A glutamine in a helix, just past the end of a strand, marked the binding site on the target, a DUF3768 domain-containing protein from an unclassified Novosphingobium. A 65-residue minibinder was varied against this site in steps chosen by a script, each made on the best design so far, here called the template. All structures and effects came from computation, and none was measured in an experiment.

Target sequence: MRPRRSNRKLRPTQQHRRPSRLRNLVRGDGGCSQQWNEIIMTDHGTATCNEVPRAEAIARLNDQLRKTGMGGTIVITQNVLRISGFDAVTLAAALANYDEFDSDNDPHGERDFGDLTLFGHNLLFKIDYYDSRMEFGSDDPADAEATQRVLTVLLSSDW

Starting binder sequence: MPIPISQLRKDEDGKPYYIVRVRRRDGDSFRNVLKEYSFSNVSDEEFNEKLKQIVDDNPDVDIIL

Folding the sequences together gives this model.
């Protein structure tokens, strides 16, 4: 039996962008601990200026892999490799320069999926998070040491 | 200048090298690696040429960089 990949097609425009718009938060200062801060009762920004949301922590690890090849593995499928004019250096540069994330194609803010037009074809990349044995999904994708991060480049038509 | 994925690996002399792994196309784990190739001290153009040869020699596989 073939392992199941996520076979849900992701189209950047399939998501409805109906964000629960929270009211703007007022920040008392640039420092995390500078106010005596009745922060506990005010509607303001994060109480810790060094802490990032979990999704952004994951996204930074994904950026590292996409931009540099570090922190994970990059897989190129056969159908991409056989494209007339395929060039691995060109692909690496396109991945590194990719920044077209928005709420439609990246609703969770992890920057783990994108689509490119390259070599005359529509490609996409996706990043999957496995546990250290590569048997199951990672229990904590924000923990680089517990996660095997895999970026796969494939034809959009093969998704 | 493009940022090649392989710039991250260096041999003992500090020179870039490439490792290319071949797995079955429908495999989903590294335990399914069929072959591994390594190249040292090659230009990006030379690497692309060698990669094409590996793809031609190994039908029905994915390439892992």
């Amino acid at each position: 039996m073939r392992p199941r990949r996520s076979n849900r097609k992701l189209r950047p425009t399939q998501q409805h962008r109906r964000p629960s718009r929270l009211r703007n938060l007022v920040r008392g200062d640039g420092g995390c601990s500078q106010q005596w801060n009745e922060i506990i009762m005010t509607d303001h920004g994060t109480a810790t200026c060094n802490e990032v949301p979990r999704a952004e922590a994951i996204a930074r690890l994904n950026d590292q892999l996409r931009k540099t090849g570090m922190g994970g593995t990059i897989v190129i499928t056969q159908n991409v490799l056989r494209i007339s004019g395929f060039d691995a250096v060109t692909l690496a540069a396109a991945l590194a320069n990719y920044d077209e994330f928005d709420s439609d194609n990246d609703p969770h803010g992890e920057r783990d999926f994108g689509d490119l037009t390259l070599f005359g074809h529509n490609l996409l990349f996706k990043i999957d998070y496995y546990d250290s044995r590569m048997e199951f999904g990672s229990d904590d994708p924000a923990d680089a040491e517990a996660t095997q991060r895999v970026l796969t480049v494939l034809l959009s038509s093969d998704w | 200048m493009p940022i090649p994925i392989s710039q991250l690996r260096k041999d003992e002399d500090g020179k870039p090298y490439y490792i290319v792994r071949v797995r079955r196309r429908d495999g989903d784990s590294f335990r399914n690696v069929l072959k591994e190739y390594s190249f040292s001290n090659v230009s990006d153009e030379e690497f692309n040429e060698k990669l094409k040869q590996i793809v031609d020699d190994n039908p029905d596989v994915d390439i892992i960089l």

That glutamine was Gln78; throughout, residues numbered above 65 belong to the target and the rest to the binder. In the starting model, binder Ile63 and Leu65 paired backbone to backbone with the target strand at Ile76 and Ile74. Binder Arg25 and Asp62 hydrogen-bonded to Gln78, through its side chain and backbone respectively. The binder's helix placed Asn48 against target Asp87 and Ala88, and Val55 against Leu81, while Ile5 and Phe30 added nonpolar contacts from loops.

In the first step, the F47Y variant was predicted to bind the target about as well as the template. Phe47, in the binder's helix, only grazed target Ala88, whereas tyrosine packed against it. The hydroxyl gained no hydrogen bond to the target, and the closer contact apparently counted for little. Phenylalanine was kept.

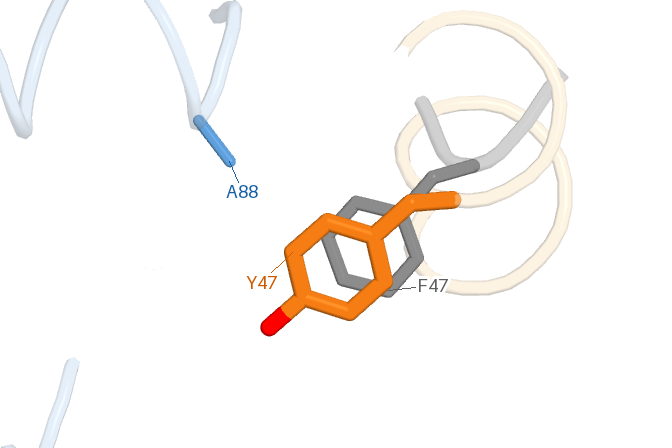
Close-up of F47Y beside target Ala88, with the old side chain in gray, the new one in orange and the target in blue. Dashes in these pictures mark polar contacts in a single prediction; the text goes by what most predictions agree on, which may be fewer bonds.

Binding was next assessed for R25A, and the variant was predicted to bind far more strongly than the template. Arg25, in a binder loop, had both packed on and hydrogen-bonded to target Gln78. Alanine kept only the packing, and binder Leu65 also lost its packing on Ile76. Lost contacts do not explain a gain, but a long, flexible, charged side chain may have cost more to hold in place than its hydrogen bond returned. This variant became the template.

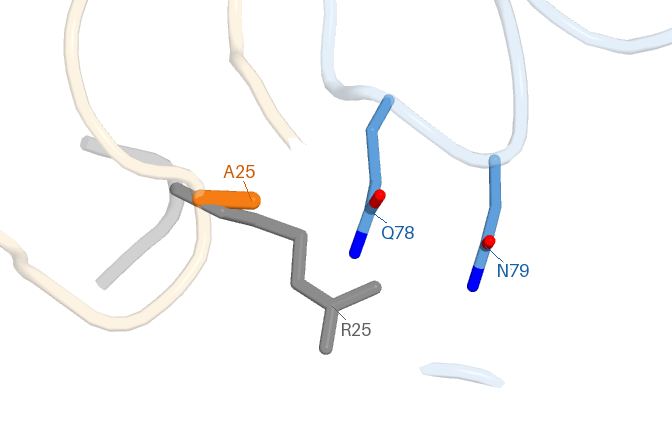
Close-up of R25A with target Gln78 and Asn79.

Introduced into the template, D28E/L51A/K52R produced a large loss in predicted binding. No reliable binding arrangement was found for the variant. Asp28 had lain in a loop without lasting target contact, while in the helix Leu51 had brushed target Phe86 and Ala88, and Lys52 had brushed Phe86. Shortening the leucine may have removed hydrophobic support for the helix, although the changes could not be separated. All were discarded.

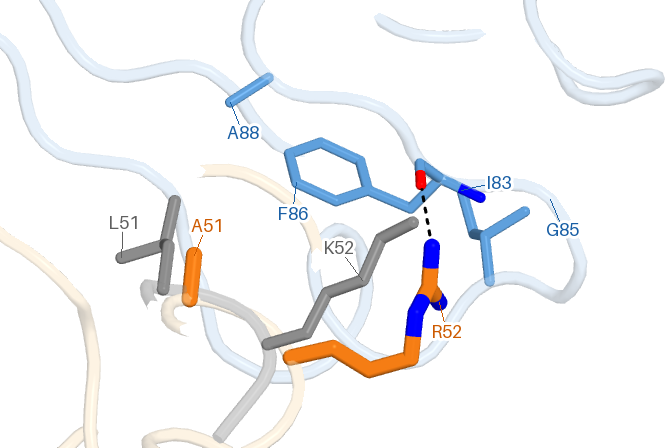
Close-up of L51A and K52R with target Ile83, Gly85, Phe86 and Ala88.

With V61T, the binder underperformed the template in the predictions. Val61, in the pairing strand, lay at the fringe of target Thr77, Gln78 and Leu81. Threonine stayed near only the latter two, though the backbone of binder Asp60 gained a hydrogen bond to Gln78. Exchanging a methyl for a hydroxyl near a leucine may have carried a cost, and valine was retained.

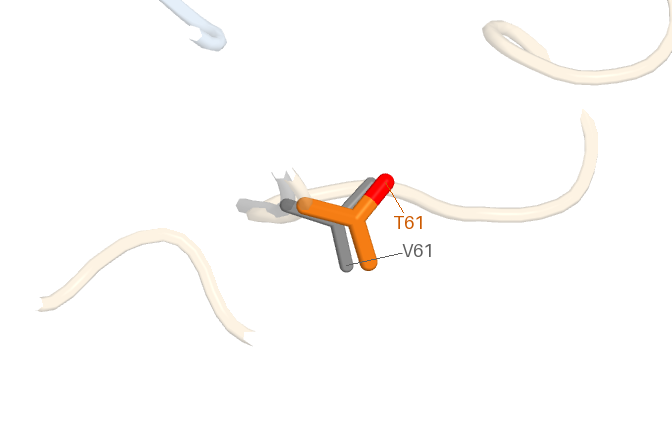
Close-up of V61T, with no target residue near enough to be drawn.

Grafting D28S/L51R/D62E onto the template greatly loosened its predicted grip on the target. The variant could not be placed with confidence. Asp62 had packed on target Thr77 and hydrogen-bonded to the backbone of Gln78, a geometry that the longer glutamate might not reproduce. Leu51 had also been replaced again, this time putting a charge near Phe86 and Ala88. Either was a plausible cause, but neither was isolated from the other or from the loop change at Asp28, and the set was dropped.

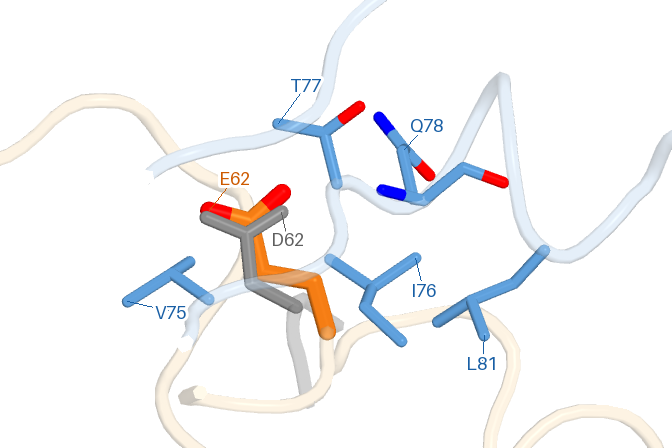
Close-up of D62E, laid onto the earlier design's pose, with target Val75, Ile76, Thr77, Gln78 and Leu81.

The R23L variant was predicted to bind worse than the template. Arg23, in the binder's second strand, made only glancing contact with target Val75, and leucine made no persistent contact. Elsewhere, binder Ile3 came to pack on Thr68 and Ile64 on Thr73, and the Asp60 backbone bonded to Gln78. These additions did not prevent the loss, so arginine stayed.

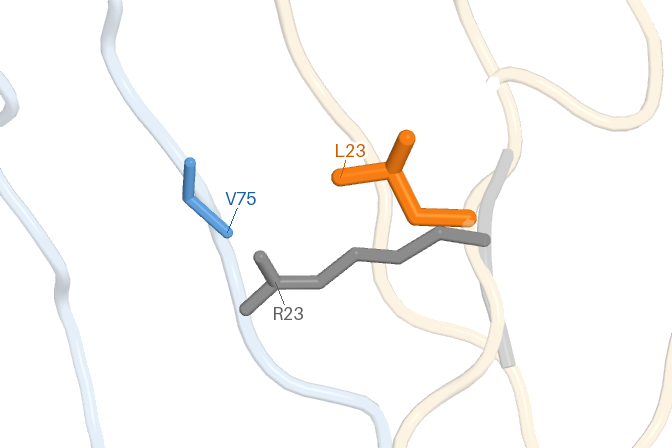
Close-up of R23L with target Val75.

When P4I was assessed, the variant was computed to bind far less strongly than the template. Pro4, in the binder's N-terminal loop, had packed on target Lys67, Thr68 and Ala92. Isoleucine held none of these contacts, the binder shifted on the target, and Ala25 came away from Gln78. The proline ring probably fixed the loop in a shape that a more flexible backbone did not keep. The change was rejected.

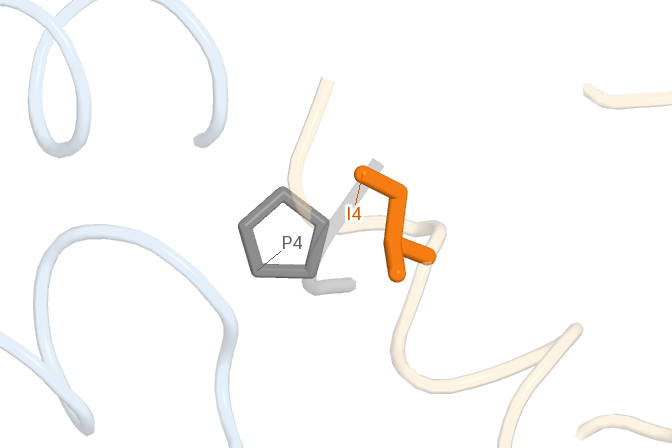
Close-up of P4I, with the old binder laid onto the new pose and no target residue near enough to be drawn.

Placed in the template, I64V reduced predicted binding. Ile64, between the binder's backbone-paired residues, skimmed target Thr73, Ile74 and Val75, whereas valine packed on Val75 alone. Both side chains suit a strand, so the broader reach of isoleucine may have mattered more than a closer local contact. Isoleucine remained.

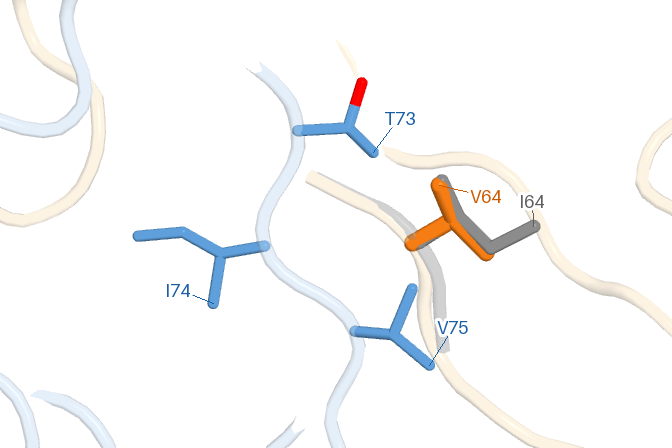
Close-up of I64V with target Thr73, Ile74 and Val75.

A binder carrying I5L/A25R/F30L fell short of the template in modelled binding. Leu5 preserved the packing on target Ala88 and Ala92, Arg25 recovered its hydrogen bond to Gln78, and binder Ile64 gained packing on Val75. Phe30 had by now settled against Val75, Tyr130, Met134 and Val150, but leucine reached only Met134 and Val150. Both this reduced coverage and the reversal of R25A could have contributed. None of the changes was kept.

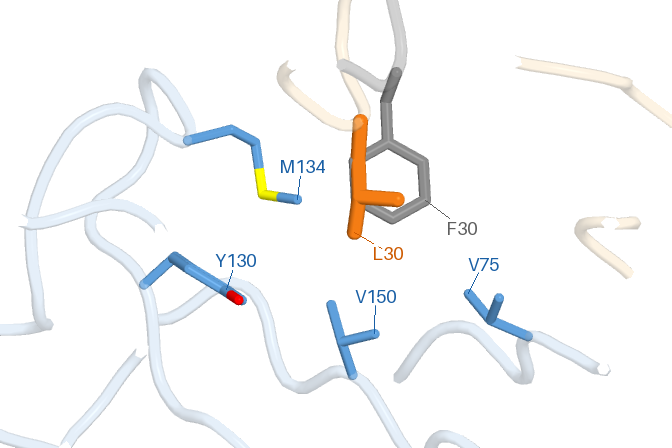
Close-up of F30L with target Val75, Tyr130, Met134 and Val150.

Grafting F30Y onto the template weakened its predicted hold. Tyrosine still packed on target Val75, Met134 and Val150 but, like leucine, lost Tyr130. This largely nonpolar patch seemed to favor a plain aromatic ring, and the added hydroxyl found no hydrogen-bond partner on the target. Phe30 was retained.

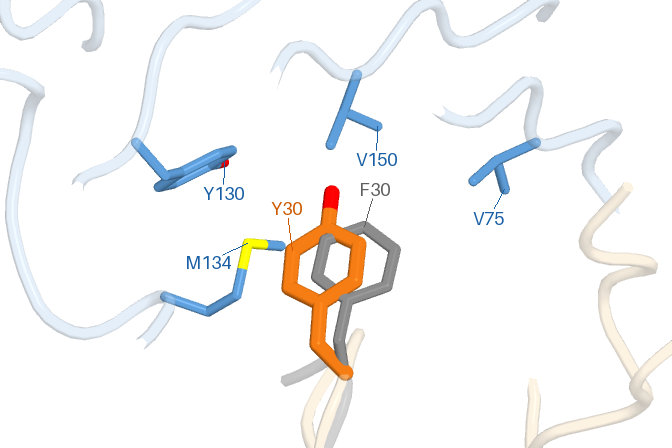
Close-up of F30Y with target Val75, Tyr130, Met134 and Val150.

The R23N variant was predicted to bind much worse than the template. Asparagine, like leucine before it, gave up the light contact with target Val75. So marginal a contact hardly explained the size of the loss. Since a nonpolar and a polar replacement both did worse, the length or charge of arginine may have mattered, perhaps within the binder itself. The template was unchanged.

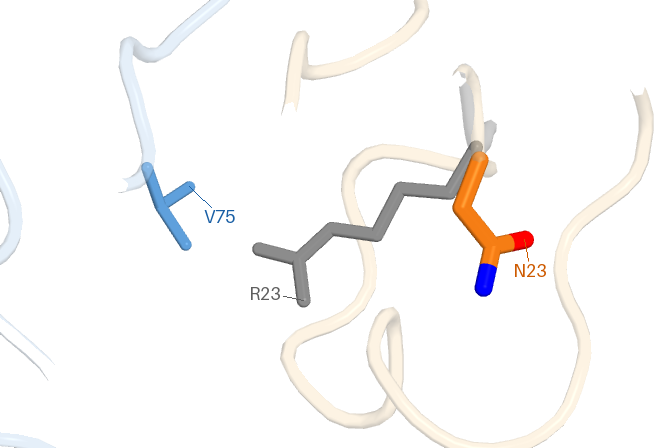
Close-up of R23N with target Val75.

Binding was then assessed for R24P, and the variant was expected to bind more strongly than the template. Neither arginine nor proline kept up any contact with the target from this position in the binder's second strand, so the contacts offered no explanation. Proline restricts the backbone and may have steadied the following loop, which carried Ala25 and Phe30. The variant became the new template.

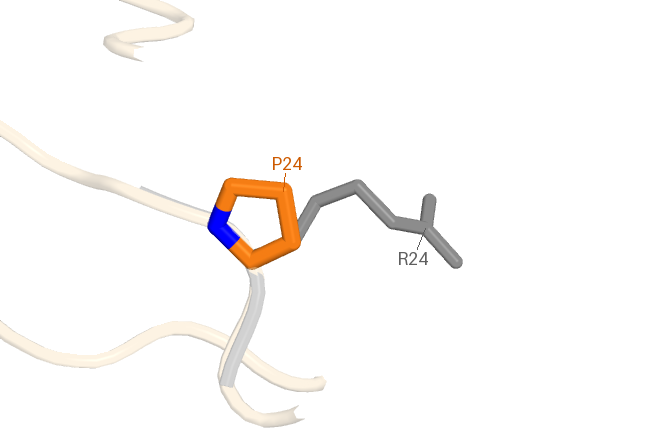
Close-up of R24P, with no target residue near enough to be drawn.

Introduced into this template, N48T produced no net change in predicted binding. Threonine kept the hydrogen bonds of Asn48 to target Asp87 and the Ala88 backbone, and added packing on Phe86 and Asp87. Along the binder's helix, Leu51, Lys52 and Val55 gained contact with Leu81, Phe86 and Arg82, respectively. However, Ala25 left Gln78, and binder Asp60 lost its salt bridge to Arg82. The gains and losses appeared to cancel, and asparagine stayed.

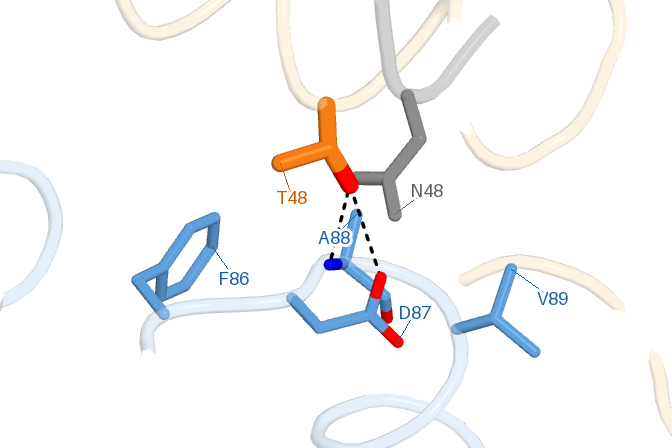
Close-up of N48T with target Phe86, Asp87, Ala88 and Val89.

With I63W, the binder underperformed the template by a wide predicted margin. Ile63 had paired its backbone with target Ile76 and packed on Leu81, but the tryptophan variant yielded no dependable complex. The bulky indole probably did not fit where the strands had to lie side by side. It was not carried forward.

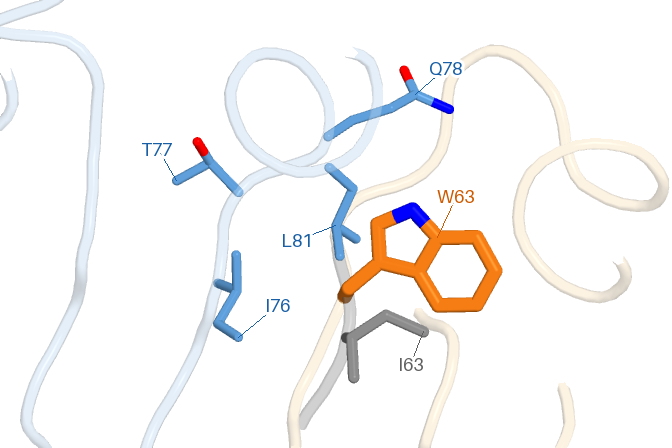
Close-up of I63W with target Ile76, Thr77, Gln78 and Leu81.

Grafting D28E/V61T/I63V onto the template left its predicted grip about the same. Val63 preserved both the pairing with target Ile76 and the packing on Leu81. Thr61 stayed at the fringe of Gln78 and Leu81, and Glu28, like aspartate, had no lasting contact. V61T alone had been unfavorable, so either another change offset it or the newer template tolerated it better. The set was not adopted.

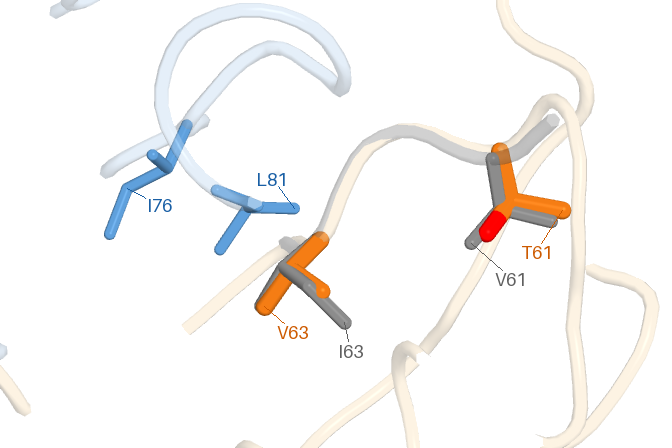
Close-up of V61T and I63V with target Ile76 and Leu81.

The A25P/R31Q/K52R variant was predicted to bind worse than the template. Pro25 still packed on target Gln78, and binder Ile3 gained contact with Val89, while Arg52 lost the faint contact that lysine had made with Phe86. Arg31, in a binder loop, had formed a salt bridge with target Glu135, which neutral glutamine could not replace. That was the most evident cost, though it was not tested alone. The template stood.

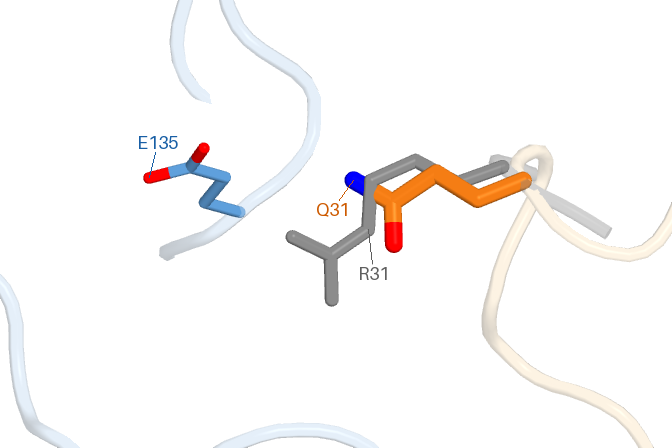
Close-up of R31Q with target Glu135.

On assessment, P2Q/P4E/A25T was computed to bind far less strongly than the template. The binder shifted, bringing Gln2, where proline had been free of the target, onto Val75. Position 4 moved from the edge of target Ala92 to the edge of Ile74. Thr25 lost Gln78, binder Ile5 lost Ala92, and the salt bridge from Asp60 to Arg82 broke. The shift echoed P4I and suggested a structural role for Pro4, although the other changes may have contributed. All were set aside.

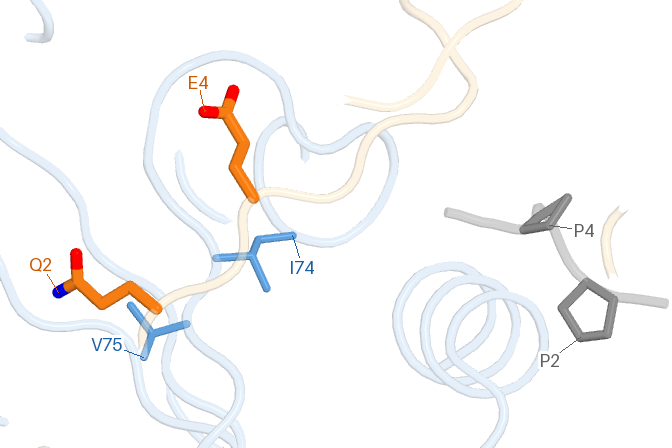
Close-up of P2Q and P4E, with the old binder laid onto the new pose, showing target Ile74 and Val75.

Introduced into the template, Q7K/G27S/I63V produced a gain in predicted binding. Gln7, in the N-terminal loop, had only brushed target Met70, whereas lysine packed on Gly72 and hydrogen-bonded to its backbone, which a long side chain tipped with an amine is well suited to reach. Position 27 remained without steady contact, Val63 kept the interactions with Ile76 and Leu81, and binder Asp60 gained a hydrogen bond to Gln78. Lys7 was a plausible source of the gain but was not isolated. All three changes were adopted.

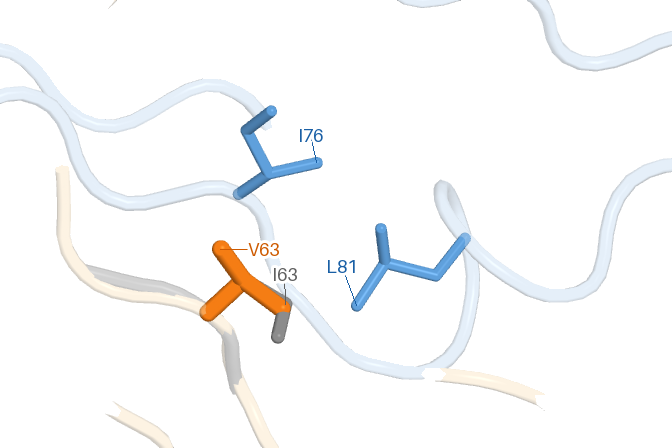
Close-up of I63V with target Ile76 and Leu81.

This design, carrying Q7K/R24P/R25A/G27S/I63V, was the best overall. It was predicted to bind far better than the starting design, with a confidently modelled interface.

Final binder sequence: MPIPISKLRKDEDGKPYYIVRVRPADSDSFRNVLKEYSFSNVSDEEFNEKLKQIVDDNPDVDVIL

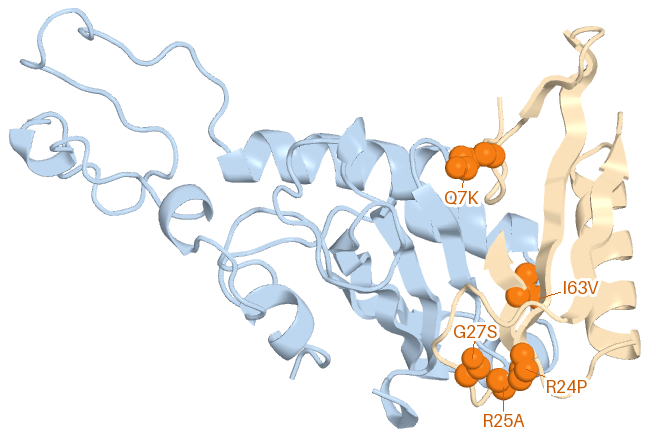
The whole final complex, with the target in pale blue, the binder in pale orange and the side chains that differ from the start as orange spheres.

Taken together, the predictions favored a binder that paired with the target strand at Ile74 and Ile76, using a compact branched side chain, valine or isoleucine, at position 63 and isoleucine at 64. Nonpolar contacts flanked this pairing: Phe30 on the patch formed by Val75, Tyr130, Met134 and Val150, Ile5 on Ile74, Ala88 and Ala92, and Val55 on Leu81. Beside Gln78, alanine at position 25 was strongly preferred to arginine. The favored polar contacts were asparagine or threonine at 48 facing Asp87 and Ala88 and, on less direct evidence, Asp62 at Gln78, Asp60 at Arg82, Arg31 at Glu135 and Lys7 at Gly72.

The predictions also favored Pro4, Arg23 and Pro24, which made little or no contact in the final model and may have acted through the binder's shape. They argued against replacing Pro4 or Arg23, placing a bulky ring at 63 or adding a hydroxyl at 30, and more tentatively against altering Leu51 or putting a polar side chain at 61. Extra contacts alone were a poor guide to predicted binding.